# Varying a minibinder against a Bacillota phosphoesterase

The target was a phosphoesterase from Bacillota.

Target sequence: MKIGVMSDSHGNLKAVKQAVEEMGPVDVIIHLGDYVEDALYLRTITNAPVHILKGNLDSFADQGSMSLETTLGGFRVFACHGHKHGVKNDLHHLYYAGLEKSAQVILYGHTHHAYIEDDGQVLLMNPGSVGAPRLDDPASYGLITIEKGEIEAKIIPLWND

Starting binder sequence: SMKLKNIIKEYAKELLKEGFIKDEKIAKEAVGEAAELAAANYDLSDSRLFAELLVRAVIEILDEDYEDEEITEMFNIALSIVEKYN

A model of the two together, with the target as the first chain:
């Protein structure tokens, strides 16, 4: 099973399209917010189901959820944009919110900083910003592969030639 | 345009007055940059859409974590100003 994860596209539809093309076929895509309308565009250019989360700049959006709780490939997933969990300060609130939901995978965005942490109980990932990376960071997305009950997460940079 | 310059001046002034931005130079620069980005990339005939794009760009440029209530107020101020010049 392959899961595409993107966040913080910020209206950069060219970057969203590039990420989808480079990602290739996946079973599901999760867009972590900022902006919901970019995730709606994403639905028009992929055959994969797309989960849409609301970011802090999506207060006006009629679509998208504040959080996602689901099971993918036998792993419980908790996803949110992260702005309600203080993720710019530290990850403690987010981590324990995920544990409260029995999450084995926690996905967040908001910081525009790609990050993976695996403590053996929880795999935590921020895919970075697909559309508005921090200075000196590449744009990026995440790819999660689940095969034979094993999970692997990678940050994939988007390079412009 | 004269409309865009008036929107920039008024919105920067209101954001300072309400305390969303503390520094006048930062307010003028952020709102100016945000307004130019919104005008260059989108049709401005829709006042609501332009106000949304303006507040988003301001917050992105500032890289500030505003509460939902603060973002809503910043949007309402932007919409009022944009509607005045549309």

All structures and effects on binding described here are computed predictions, not measurements.

## Round 1: E60Y

E60Y was predicted to reduce affinity relative to the starting design, which remained the parent. On binder helix 3, E60 had hydrogen-bonded to target H10 and Y35 and rested against H10 and L57. The variant could not be placed reliably, suggesting that a bulky ring substituted poorly for the carboxylate.

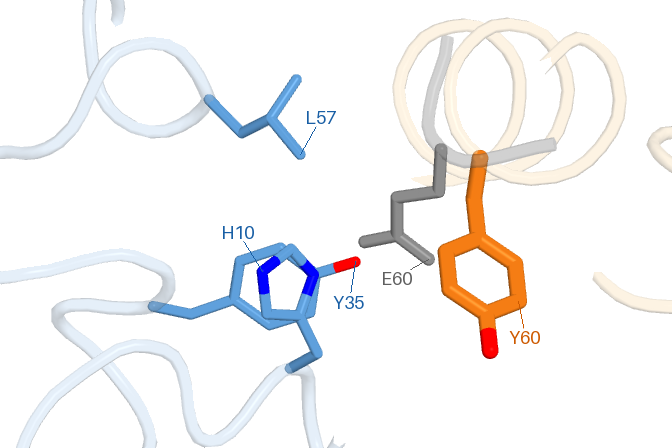
E60Y beside target H10, Y35 and L57, with the old side chain gray, the new one orange and target residues blue. Only one of the repeated predictions is pictured each time, with dashes for its possible hydrogen bonds; the text follows the consensus of the predictions, so the two can differ.

## Round 2: R56F, D68G and I71T

With R56F, D68G and I71T, the modelled complex seemed far more loosely bound, its arrangement uncertain. Binder R56, on helix 3, had formed salt bridges with target E37 and D58. On helix 4, binder D68 had paired with target K84, while I71 only grazed the target. Losing those charge pairs may have mattered, but the mutations' effects could not be separated.

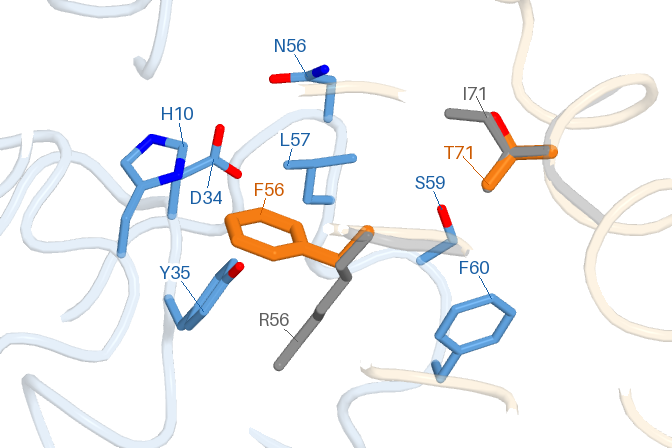
R56F and I71T laid onto the parent's pose, near target Y35, N56, L57, S59 and F60.

## Round 3: F75M

F75M was flagged for a predicted loss of affinity. On binder helix 4, F75 had packed against target F60. Methionine reached target L57, S59 and F60, but the binder shifted and, despite new contacts elsewhere, lost both E60 hydrogen bonds. The rigid aromatic ring probably helped seat the binder.

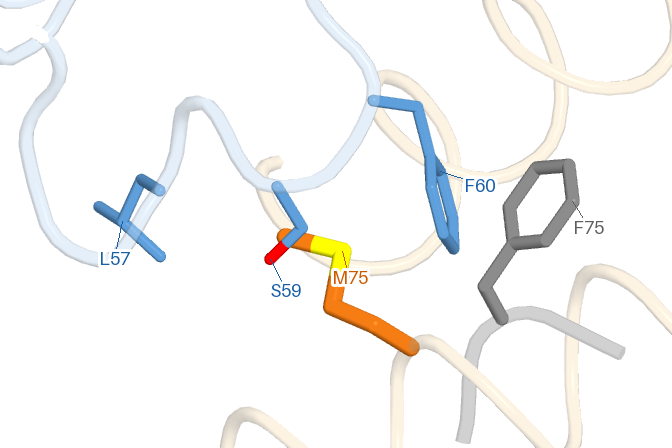
F75M with target L57, S59 and F60.

## Round 4: A57K

Predicted binding improved after A57K, and this variant became the parent. Alanine, on binder helix 3, had made no lasting target contact. Lysine reached far enough to hydrogen-bond with target Y35, and binder E60 gained packing against the same ring.

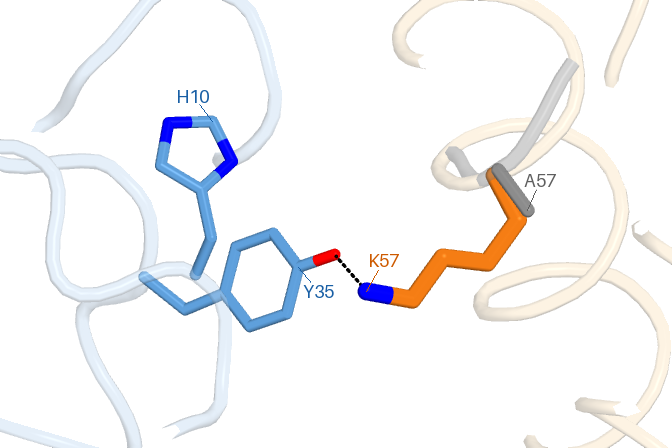
A57K with target H10 and Y35.

## Round 5: E52Y

The E52Y variant was expected to associate about as readily as the parent and was not kept. Both side chains packed from binder helix 3 against target F60. Tyrosine removed a negative charge near target E37, but any relief from repulsion brought no net benefit.

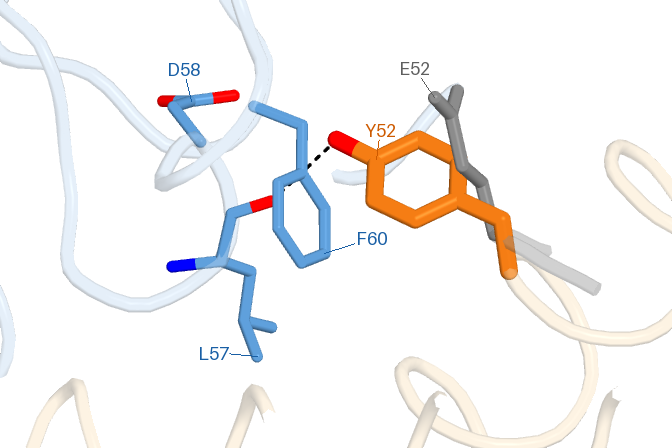
E52Y with target L57, D58 and F60.

## Round 6: D65R

Put simply, D65R was predicted to make the binder stick far less tightly. In a binder loop, D65 had lain against target K88 and hydrogen-bonded to target H110. Arginine left no dependable binding arrangement, plausibly because it brought a long, positive side chain beside a lysine.

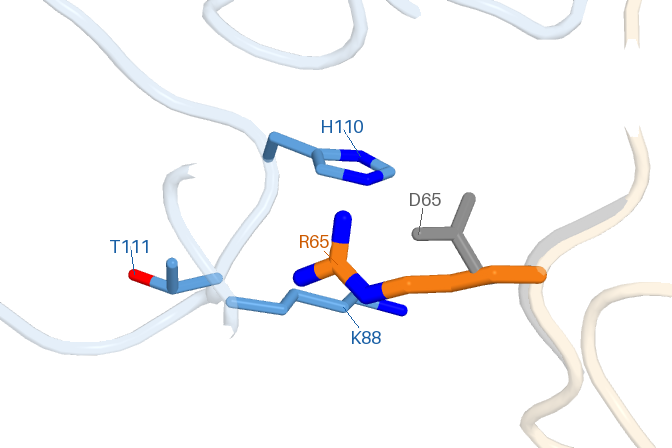
D65R laid onto the parent's pose, with target K88, H110 and T111.

## Round 7: E67L

E67L was predicted to roughly preserve affinity, and the parent stayed. Neither glutamate nor leucine at this binder loop position engaged the target consistently, which may explain why such different chemistry was tolerated.

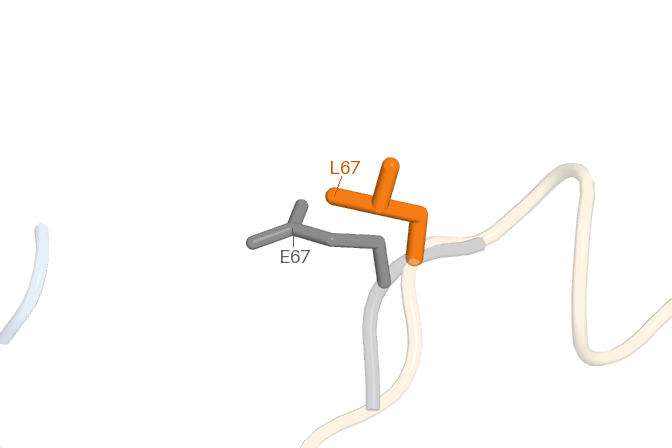
E67L, with no target residue close enough to draw.

## Round 8: K57M

With K57M, the modelled complex seemed about as tightly bound, so lysine was retained. Methionine gave up the hydrogen bond to target Y35, while binder D68 gained contacts with target S59 and H83. Either these compensated, or that hydrogen bond was not the main benefit of A57K.

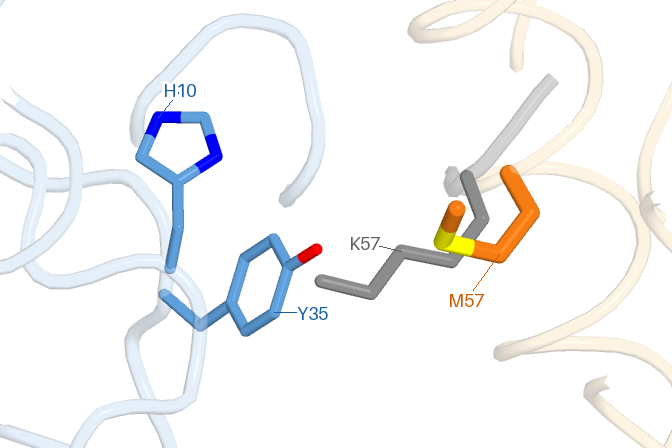
K57M with target H10 and Y35.

## Round 9: R56P

R56P was flagged for a large predicted loss of affinity. Binder R56 had bridged to target E37 and D58, hydrogen-bonded to the target L57 backbone and packed against target Y35 and F60. Proline kept only the F60 contact. Lacking a backbone amide hydrogen, it may also have strained helix 3.

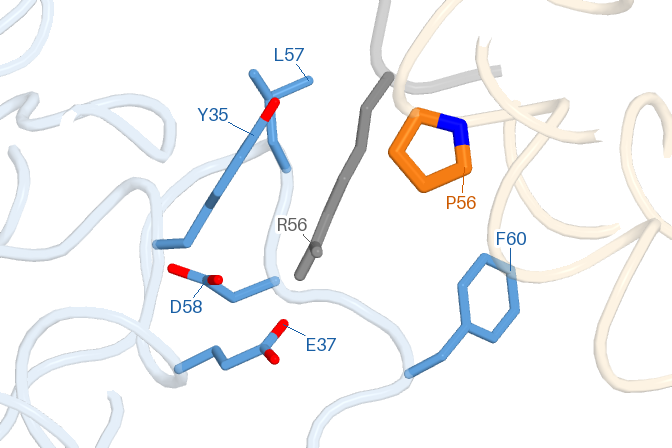
R56P with target Y35, E37, L57, D58 and F60.

## Round 10: D68V

Computed binding improved after D68V, which was carried forward. Valine surrendered the salt bridge to target K84 and only brushed target S59, H83 and K84, but binder T72 gained a hydrogen bond to S59. The benefit may have come indirectly, from how helix 4 settled.

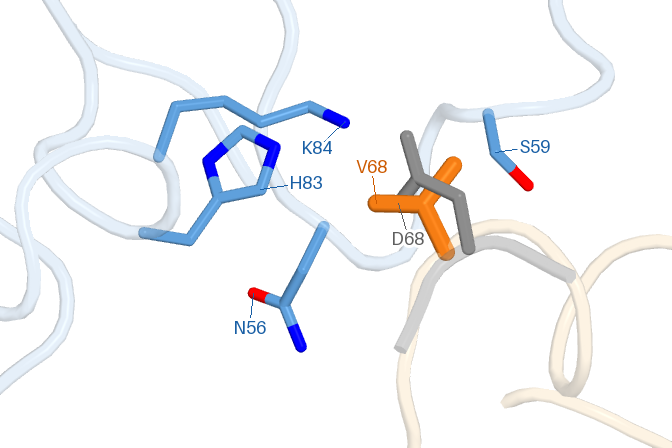
D68V with target N56, S59, H83 and K84.

## Round 11: N41K

The N41K variant was expected to associate far less readily than the parent. Neither residue at this position on binder helix 2 held a target contact, so the contacts did not explain the loss.

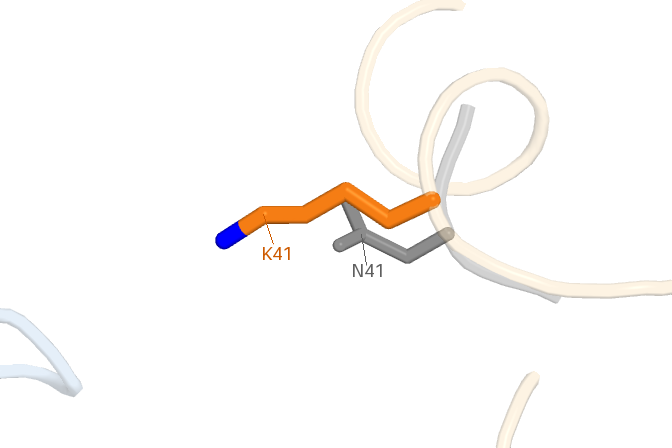
N41K, with the parent laid onto the new pose and no target residue close enough to draw.

## Round 12: E69K

E69K made the binder stick less tightly in the prediction. On binder helix 4, E69 had lightly touched target K84. Lysine lost that contact, and binder T72 lost its hydrogen bond to target S59. Reversing the charge near a target lysine may have unsettled the helix.

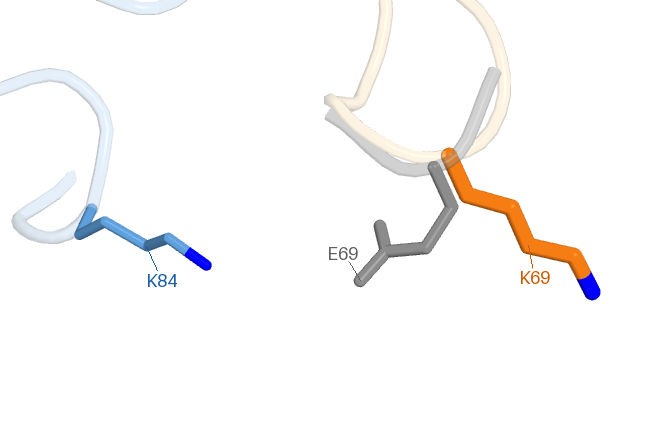
E69K with target K84.

## Round 13: E18K

E18K, compared with the parent, was predicted to reduce affinity. This position on binder helix 1 had no persistent target contact before or after. Binder E60 lost its packing against target Y35, but the link to the mutation was unclear.

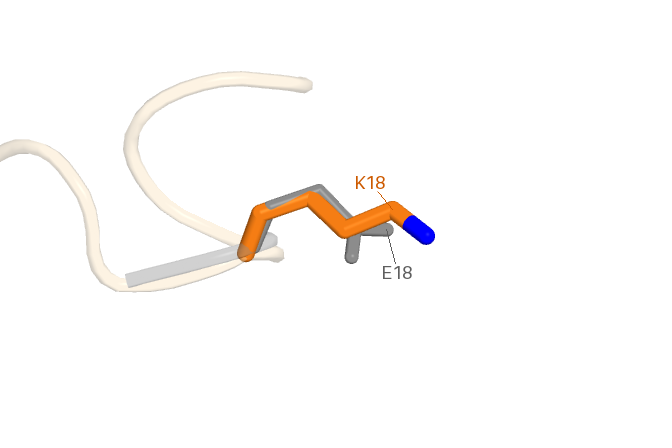
E18K, with no target residue within drawing range.

## Round 14: V68R

With V68R, the modelled complex seemed more loosely bound. Arginine only skimmed target S59, and binder R48 and R56 lost contacts with target F60. A long, positive side chain probably fitted poorly beside target H83 and K84.

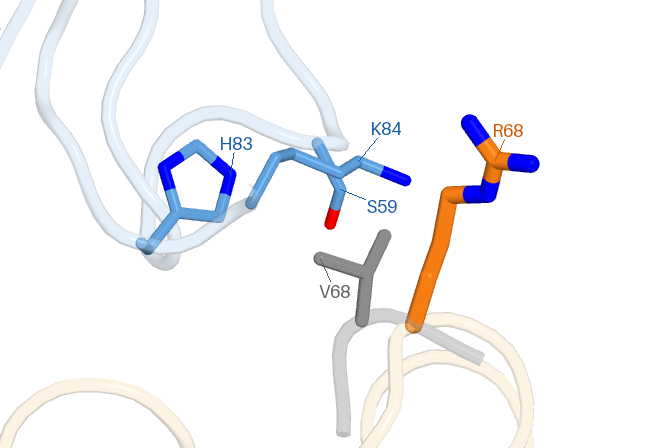
V68R with target S59, H83 and K84.

## Round 15: E52W

E52W registered as roughly neutral for predicted affinity and was not kept. Tryptophan packed against target F60, as glutamate had, but binder R48, V55 and R56 lost their contacts with that residue. As with tyrosine, a larger aromatic surface offered no net gain.

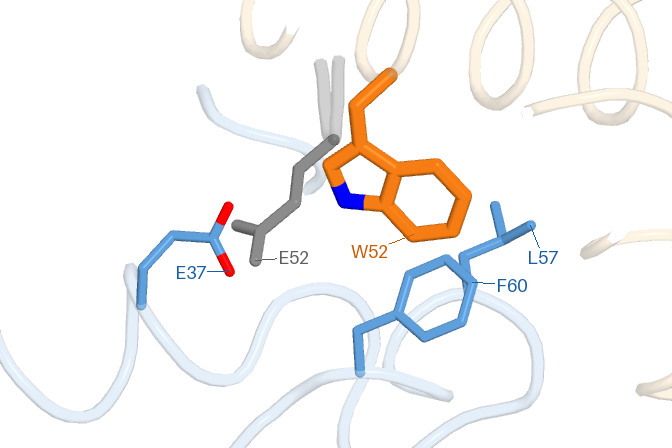
E52W with target E37, L57 and F60.

## Round 16: L49K, V68D and I71V

After L49K, V68D and I71V, predicted binding improved greatly, giving a new parent. On binder helix 3, K49 just reached target E37, where leucine had made no regular contact. The restored binder D68 paired with target K84, hydrogen-bonded to target H83, and met target S59 through packing and a backbone hydrogen bond. Binder V71 kept isoleucine's packing against target F60 but not N56.

Binder T72 added a backbone hydrogen bond to target S59, while binder K57 lost its bond to target Y35. The smaller V71 may have let helix 4 sit closer, making aspartate more useful than before round 10, but no mutation could be credited alone.

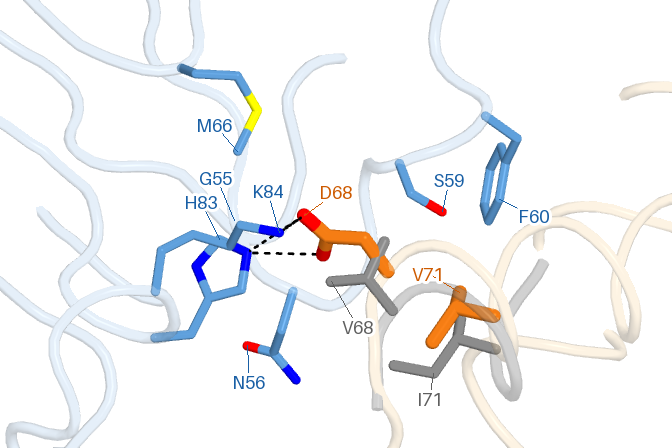
V68D and I71V near target N56, S59, F60, H83 and K84.

## Round 17: R48L, R56M and D68N

The variant carrying R48L, R56M and D68N was expected to associate far less readily than the parent, and had no convincing placement on the target. Binder R48, on helix 3, had paired with target D62 and hydrogen-bonded to the target F60 backbone. Binder R56 and D68 had supplied salt bridges to target E37, D58 and K84. Neutralizing all three side chains probably broke this network, though their separate shares were unknown.

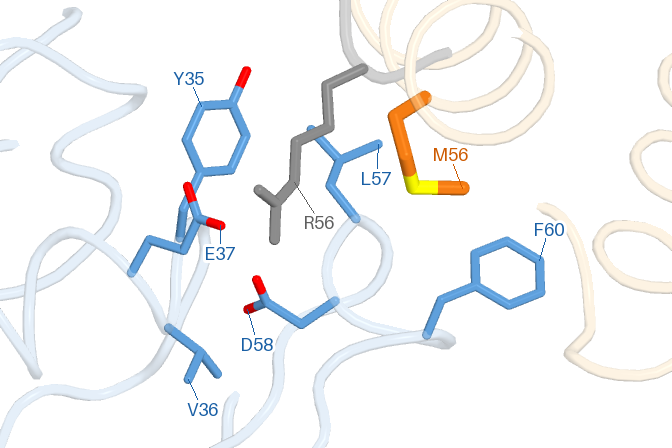
R56M near target Y35, E37, L57, D58 and F60.

## What the target wants from a binder

The best design came from round 16. It differed from the start by L49K, A57K and I71V, and was predicted to bind far better.

Final binder sequence: SMKLKNIIKEYAKELLKEGFIKDEKIAKEAVGEAAELAAANYDLSDSRKFAELLVRKVIEILDEDYEDEEVTEMFNIALSIVEKYN

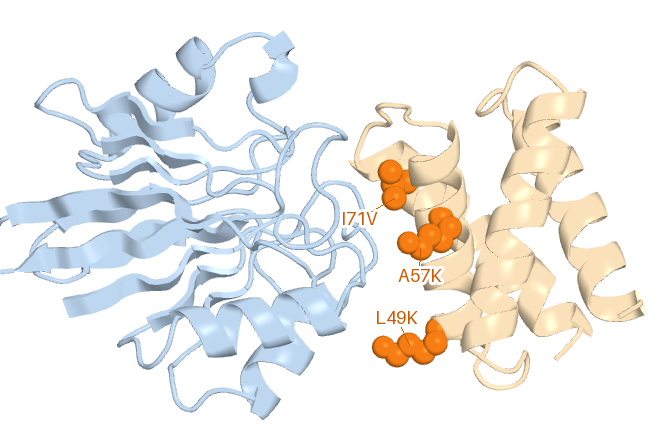
The final complex, with the target pale blue, the binder pale orange and side chains differing from the start as orange spheres.

The predictions favor a binder whose helix 3 offers arginine at 56 to target E37 and D58, and glutamate at 60 to target H10 and Y35. They favor aromatic F75 against target F60, and aspartate at loop position 65 beside target K88. In the best model, hydrophobic binder residues V55 and V71 also surrounded target F60, binder I59 covered target L57, binder R48 paired with target D62, and binder T72 hydrogen-bonded to target S59.

Binder position 68 depended on context: valine outdid aspartate at first, yet the best design combined D68 with K49 and V71. Lysine and methionine served similarly at 57, and positions 52 and 67 tolerated the substitutions tried.

The predictions argue against proline at binder position 56, tyrosine at 60, methionine at 75, and positive charges at 65, 68 or 69, near target K84 and K88. They also disfavor lysine at binder positions 18 and 41, although neither made a stable contact with the target.